Student: The target is a DUF6894 domain-containing protein from Microvirga aerophila.

Target sequence: MPQYEFYFRHNDKRVKYPRNLNLPGTDAAHAVALKLARALIKASPFWTDLSAEARNAFMVEIIDEAGQLVLSLPFIEAEGTVLRPN

Starting nanobody, numbered sequentially like the target: QVQLQESGGGLVQAGGSLRLSCTTSGFTSGILSISWFRQAPGEEREFVGAINTQNGGTDYADSVKGRFTISRDNAKNTFYLQMNSLKTEDTAVYYCAASRRANAKEVKDMNYWGQGTQVTVSS

Computed backbone of the complex, before any changes:
Amino acid sequence: MPQYEFYFRHNDKRVKYPRNLNLPGTDAAHAVALKLARALIKASPFWTDLSAEARNAFMVEIIDEAGQLVLSLPFIEAEGTVLRPN
Amino acid sequence: QVQLQESGGGLVQAGGSLRLSCTTSGFTSGILSISWFRQAPGEEREFVGAINTQNGGTDYADSVKGRFTISRDNAKNTFYLQMNSLKTEDTAVYYCAASRRANAKEVKDMNYWGQGTQVTVSS
């Protein structure tokens, strides 16, 4: 299975997720990116205090074995139901 | 959060040329490809070509390869589809689309769509 690297980006700074993952393709990597973003959102007590613009600055980036950026997922896209909390 | 607007469509003679524009706005930093699709009446949307926003690499459908060229302006908010040696078979509504995936070629992988611009190639 292809190997993928996952990075969390905020503006110009990137932090690598510490594990490389072997996944059957980009659809699986996308699903993992959503899970990772949601976990970080849930772990961040001040997330809902951020402006929409500030939240849009957080991304999950996925790098393939050739070193190419193959997917960029804003955290705000992982929020789904959280975007309209009541 | 990303808006796409096509322009430049019209009527052109077979063998002629036309350049379409796709102007992007909104939050574009997560967009990894810009693609052109076309749809003739009664047909499904067909991939025409794409540009990778990170490295500028392009890819084209076999039916247009060598005739169509995708480029990006220096301001990086406008993408072009240069269409040369047009054929009547190229008649369609042309759409630009944006994806968070590199090298996306399928309708289902597109996150945002423009409204479309008509291209009509007369014999």

Tutor: The structures and outcomes we discuss are all computed predictions, not measurements.

Student: Does Leu32Ile + Arg100Lys make the nanobody a weaker binder?

Tutor: Yes, it is predicted to be far weaker. In the start, CDR1's Leu32 rests on target residues Leu69 through Ser72, while CDR3's Arg100 meets the target's Ser72 and Pro74 and forms a salt bridge with Glu77. Both substitutions look conservative, yet the variant cannot be placed reliably, and neither can be blamed alone. The start remains the parent, our best design so far.

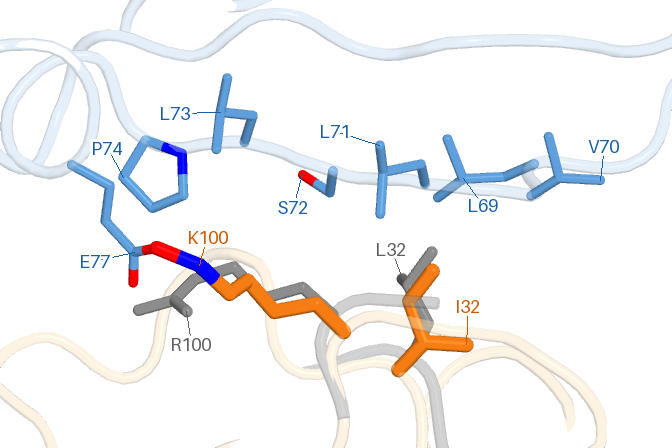
Leu32Ile + Arg100Lys, with old side chains gray, new ones orange, and target residues Leu69 through Pro74 and Glu77 blue. In every panel, a dashed line is a polar contact in that particular model; the description keeps to bonds found in a majority of the models.

Student: After Ser29Lys + Glu106Arg, how well does it bind?

Tutor: Better than before, the prediction says, so this becomes the parent. Binder position 29 only grazes the target either way. The binder's Glu106 had no steady partner, whereas Arg106 forms a salt bridge with target Asp27, and binder Arg101 now packs against target His30. The charge reversal plausibly helps, though this step doesn't isolate it.

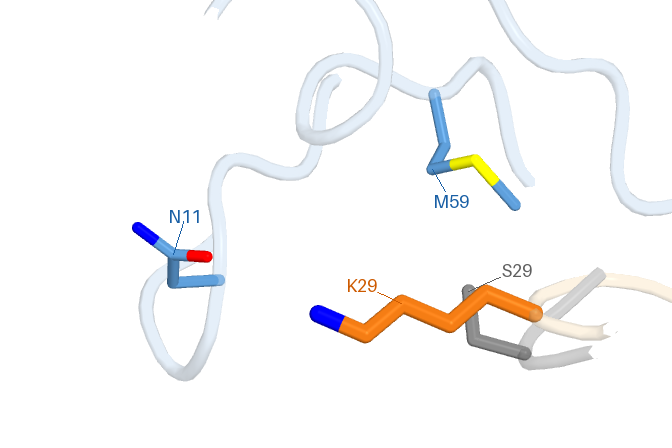
Ser29Lys beside target Asn11 and Met59.

Student: If Phe27Met is made, would you call the result stronger or weaker?

Tutor: Neither; predicted binding is comparable, and the parent stays. The binder's Phe27 lies against target Asn56. Methionine, also hydrophobic, keeps that contact and reaches target Glu53 without evident benefit.

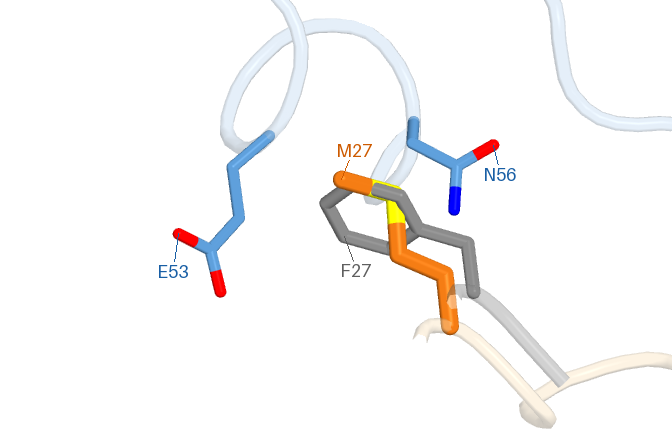
Phe27Met with target Glu53 and Asn56.

Student: Estimate whether Leu32Tyr improves, impairs or maintains binding.

Tutor: It is expected to impair binding severely. Leucine fits against the target's Leu69 to Ser72 stretch, while tyrosine yields no trustworthy bound arrangement. Its larger, polar-tipped ring may not fit there.

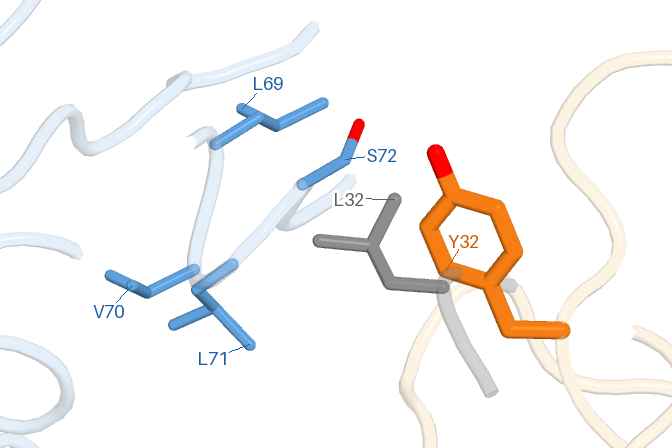
Leu32Tyr with target Leu69, Val70, Leu71 and Ser72.

Student: Does Lys29Gln + Ala102Ile weaken binding?

Tutor: Yes, predicted binding is weaker. Binder Gln29, like the lysine, only brushes the target. Binder Ile102 keeps alanine's packing and backbone hydrogen bond with target Val70 and also touches target Gln68. Those contacts don't explain the decline.

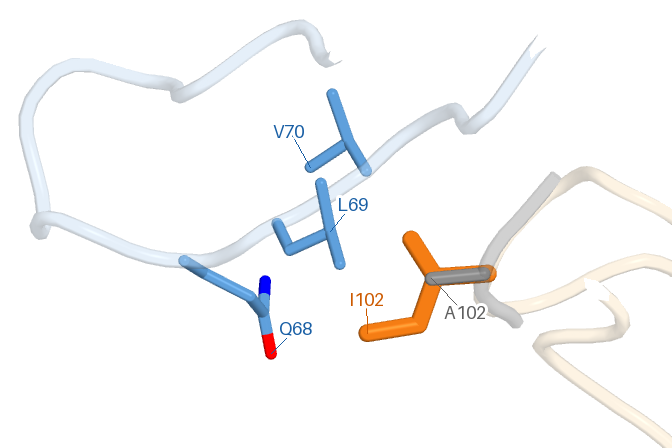
Ala102Ile beside target Gln68, Leu69 and Val70.

Student: How well does it bind after Arg101Asn + Arg106Lys?

Tutor: Less well, by the prediction. The parent's Arg101 forms a salt bridge with target Asp27 and a hydrogen bond with target His30, packing against both. The short, neutral asparagine hardly reaches the target, and binder Lys106, although positive, loses the bridge to Asp27. Either loss could matter.

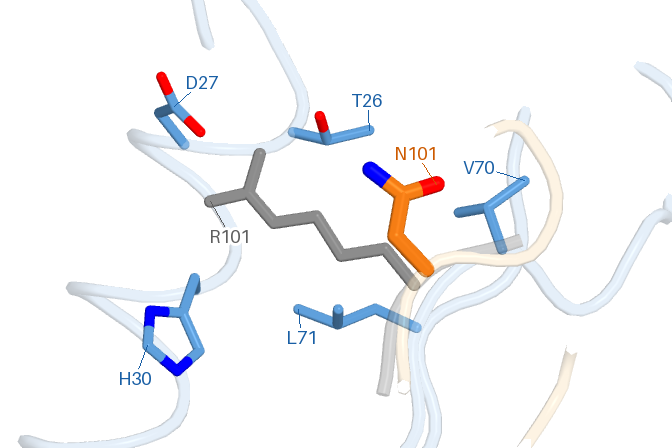
Arg101Asn with target Thr26, Asp27, His30, Val70 and Leu71.

Student: Would you call Arg101Leu + Arg106His stronger or weaker?

Tutor: Much weaker, as modelled. Both arginines that pair with target Asp27 give way to largely uncharged residues. Lost charge pairing is a reasonable guess, but there is no dependable complex to inspect.

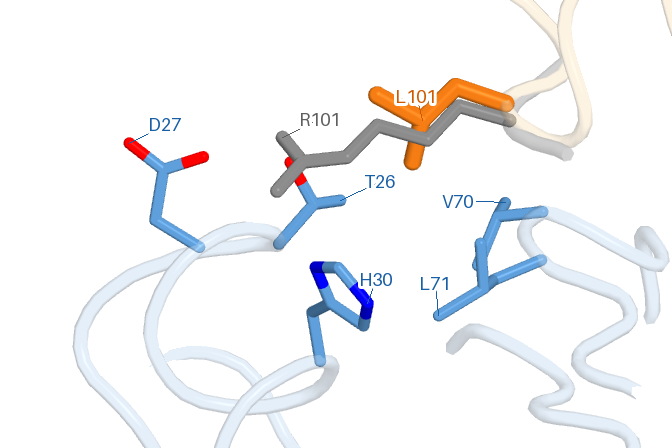
Arg101Leu near target Asp27, His30 and Leu71.

Student: What is your estimate for Ala102Ile + Lys108Asn?

Tutor: It likely impairs binding, going by the prediction. Isoleucine again keeps target Val70 and adds Gln68. The parent's Lys108 forms a salt bridge with target Asp27, whereas asparagine finds no lasting partner. That loss may contribute, but so may the isoleucine.

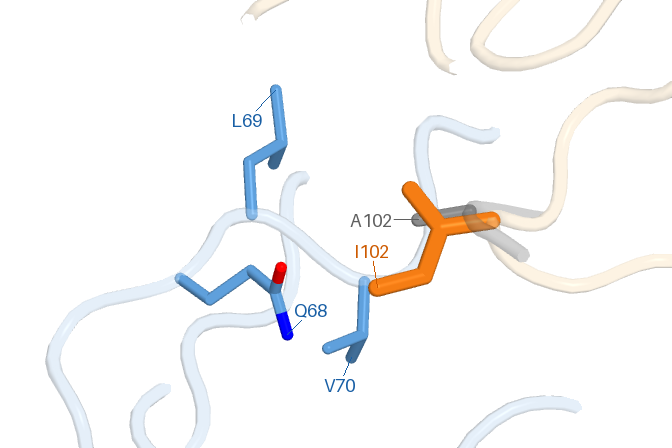
Ala102Ile with target Gln68 through Val70.

Student: Does Lys29Gln alone make a weaker binder?

Tutor: No, computed binding is essentially unchanged, so the parent keeps lysine. Glutamine settles against target Met59, which lysine only skims. This points to Ala102Ile as the likelier liability in their earlier pairing, perhaps because a branched side chain sits poorly beside target Val70.

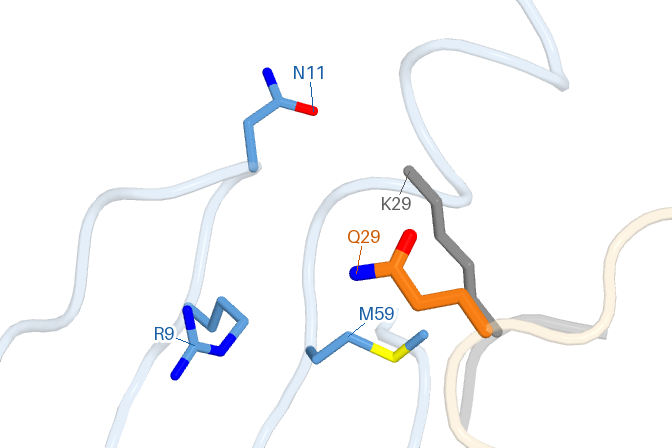
Lys29Gln with target Arg9, Asn11 and Met59.

Student: After Gly30Phe + Arg106Glu, how well does it bind?

Tutor: It is expected to bind less well. Phenylalanine adds packing on target Met59 and Pro74, where glycine offered little. However, binder position 106 loses its salt bridge to target Asp27, and binder Arg101 shifts its packing from target His30 to Leu71. That fits a preference for positive charge near Asp27, without clearing the phenylalanine.

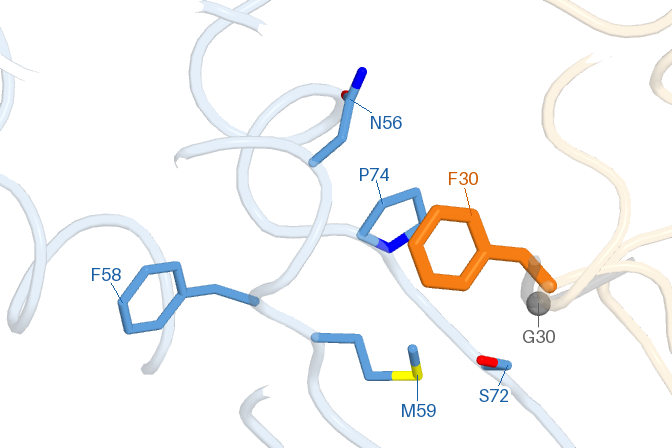
Gly30Phe near target Met59, Ser72 and Pro74.

Student: With Gly30Ser + Arg100Val, is the result stronger or weaker?

Tutor: Stronger in the prediction, and both substitutions enter the parent. Serine rests on target Ser72 and Pro74, engaging more than glycine did. Valine keeps the backbone hydrogen bond to target Ser72 and trades arginine's packing and Glu77 salt bridge for hydrophobic contact with target Leu71. Binder Phe27 also leaves target Asn56. That bridge seems dispensable, though neither substitution earns the credit alone.

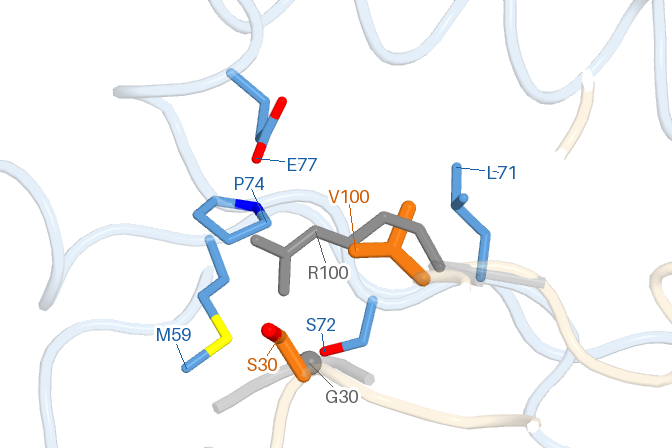
Gly30Ser + Arg100Val with target Met59, Leu71, Ser72, Pro74 and Glu77.

Student: Would you estimate that Val100Thr improves, impairs or maintains binding?

Tutor: It impairs predicted binding greatly. Threonine has nearly valine's shape, with a hydroxyl replacing a methyl. The backbone bond to target Ser72 survives, but the packing on Leu71 goes, and binder Arg101 moves its hydrogen bond from target His30 to Thr26. Position 100 apparently needs side-chain packing as well as backbone pairing.

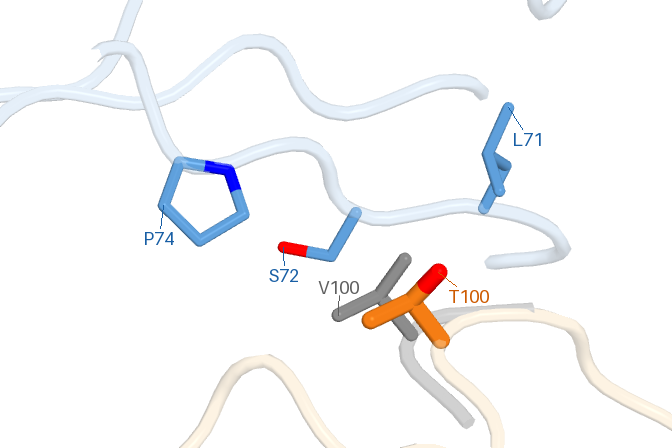
Val100Thr beside target Leu71, Ser72 and Pro74.

Student: Does Arg101Thr + Arg106Tyr weaken the binder?

Tutor: Yes, predicted binding falls sharply, and no credible complex emerges. Both replacements can donate hydrogen bonds, but neither supplies the positive charge that the arginines offered target Asp27, which may be the trouble.

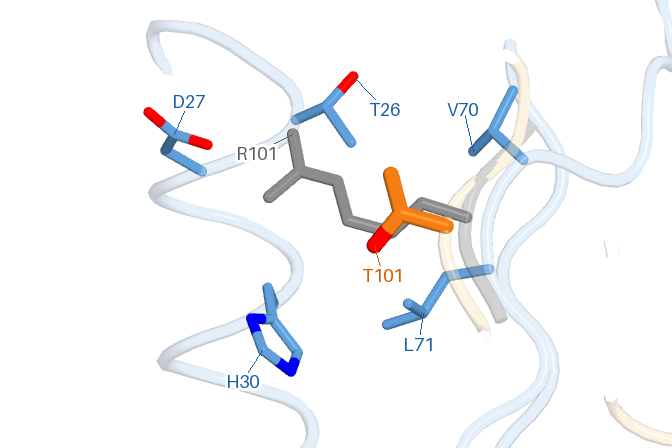
Arg101Thr near target Thr26, Asp27 and His30.

Student: After Arg101Lys, how well does it bind?

Tutor: Far less well, as computed. Lysine retains the salt bridge to target Asp27 and packing on His30 and Leu71, but loses the hydrogen bond to His30 and packing on Thr26 and Asp27. Charge alone therefore seems insufficient. Arginine's flat guanidinium group can pack and donate hydrogen bonds in several directions at once.

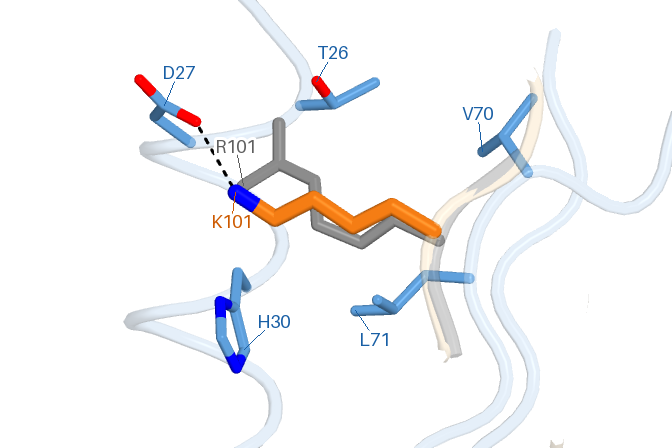
Arg101Lys with target Thr26, Asp27, His30 and Leu71.

Student: If Val100Tyr is made, is the binder stronger or weaker?

Tutor: Stronger, according to the prediction, and it becomes the parent. Tyrosine keeps the backbone bond to target Ser72, leaves Leu71, and lies against Pro74 and Glu77. It also hydrogen-bonds to Glu77, while binder Tyr112 stops doing so. Unlike threonine, it brings a broad packing surface along with its hydroxyl, which may explain the difference.

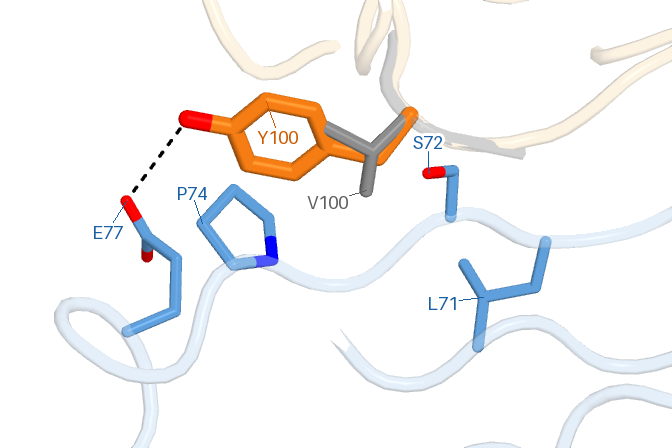
Val100Tyr with target Leu71, Ser72, Pro74 and Glu77.

Student: Estimate the effect of Arg101Asp + Arg106His.

Tutor: It is predicted to impair binding heavily. Aspartate touches only target Leu71, giving up arginine's hold on Thr26, Asp27 and His30, and histidine makes no stable contact. Both positions lose their salt bridges, and the new negative charge may also be repelled by target Asp27.

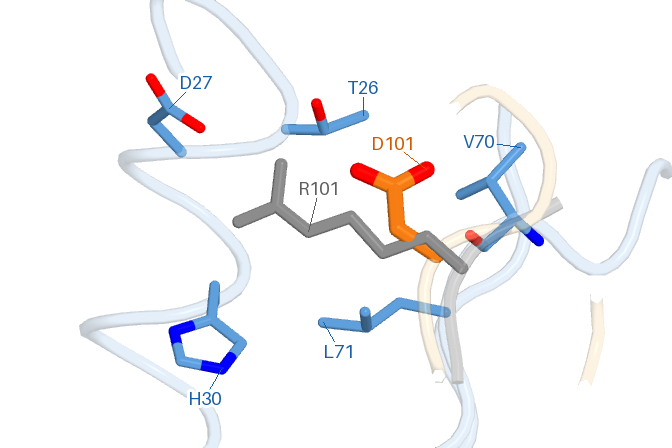
Arg101Asp near target Thr26, Asp27, His30 and Leu71.

Student: Which design comes out best overall?

Tutor: The one carrying Ser29Lys + Gly30Ser + Arg100Tyr + Glu106Arg, predicted to bind far better than the start.

Its sequence: QVQLQESGGGLVQAGGSLRLSCTTSGFTKSILSISWFRQAPGEEREFVGAINTQNGGTDYADSVKGRFTISRDNAKNTFYLQMNSLKTEDTAVYYCAASYRANAKRVKDMNYWGQGTQVTVSS

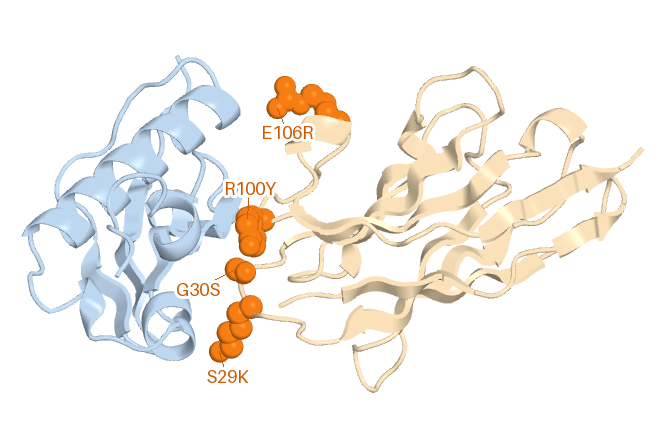
The whole final complex, target pale blue and binder pale orange, with side chains that differ from the start as orange spheres.

Student: So what does this target want from a binder?

Tutor: The predictions favor a CDR3 that pairs its backbone with the target strand, through binder position 100 at Ser72 and position 102 at Val70. Position 100 does best with a side chain that packs, especially tyrosine, while 102 seems to prefer alanine to isoleucine. They also favor arginine specifically at binder position 101, spanning target Asp27 and His30. Binder Arg106 and Lys108 add salt bridges to Asp27, though their value is inferred from paired substitutions.

In CDR1, they favor leucine at 32 against the same strand, and serine at 30 suits the surface at target Ser72 and Pro74. Binder positions 27 and 29 look more forgiving. The predictions argue against tyrosine at 32, threonine at 100, removing positive charge near target Asp27, and replacing binder Arg101, even with lysine.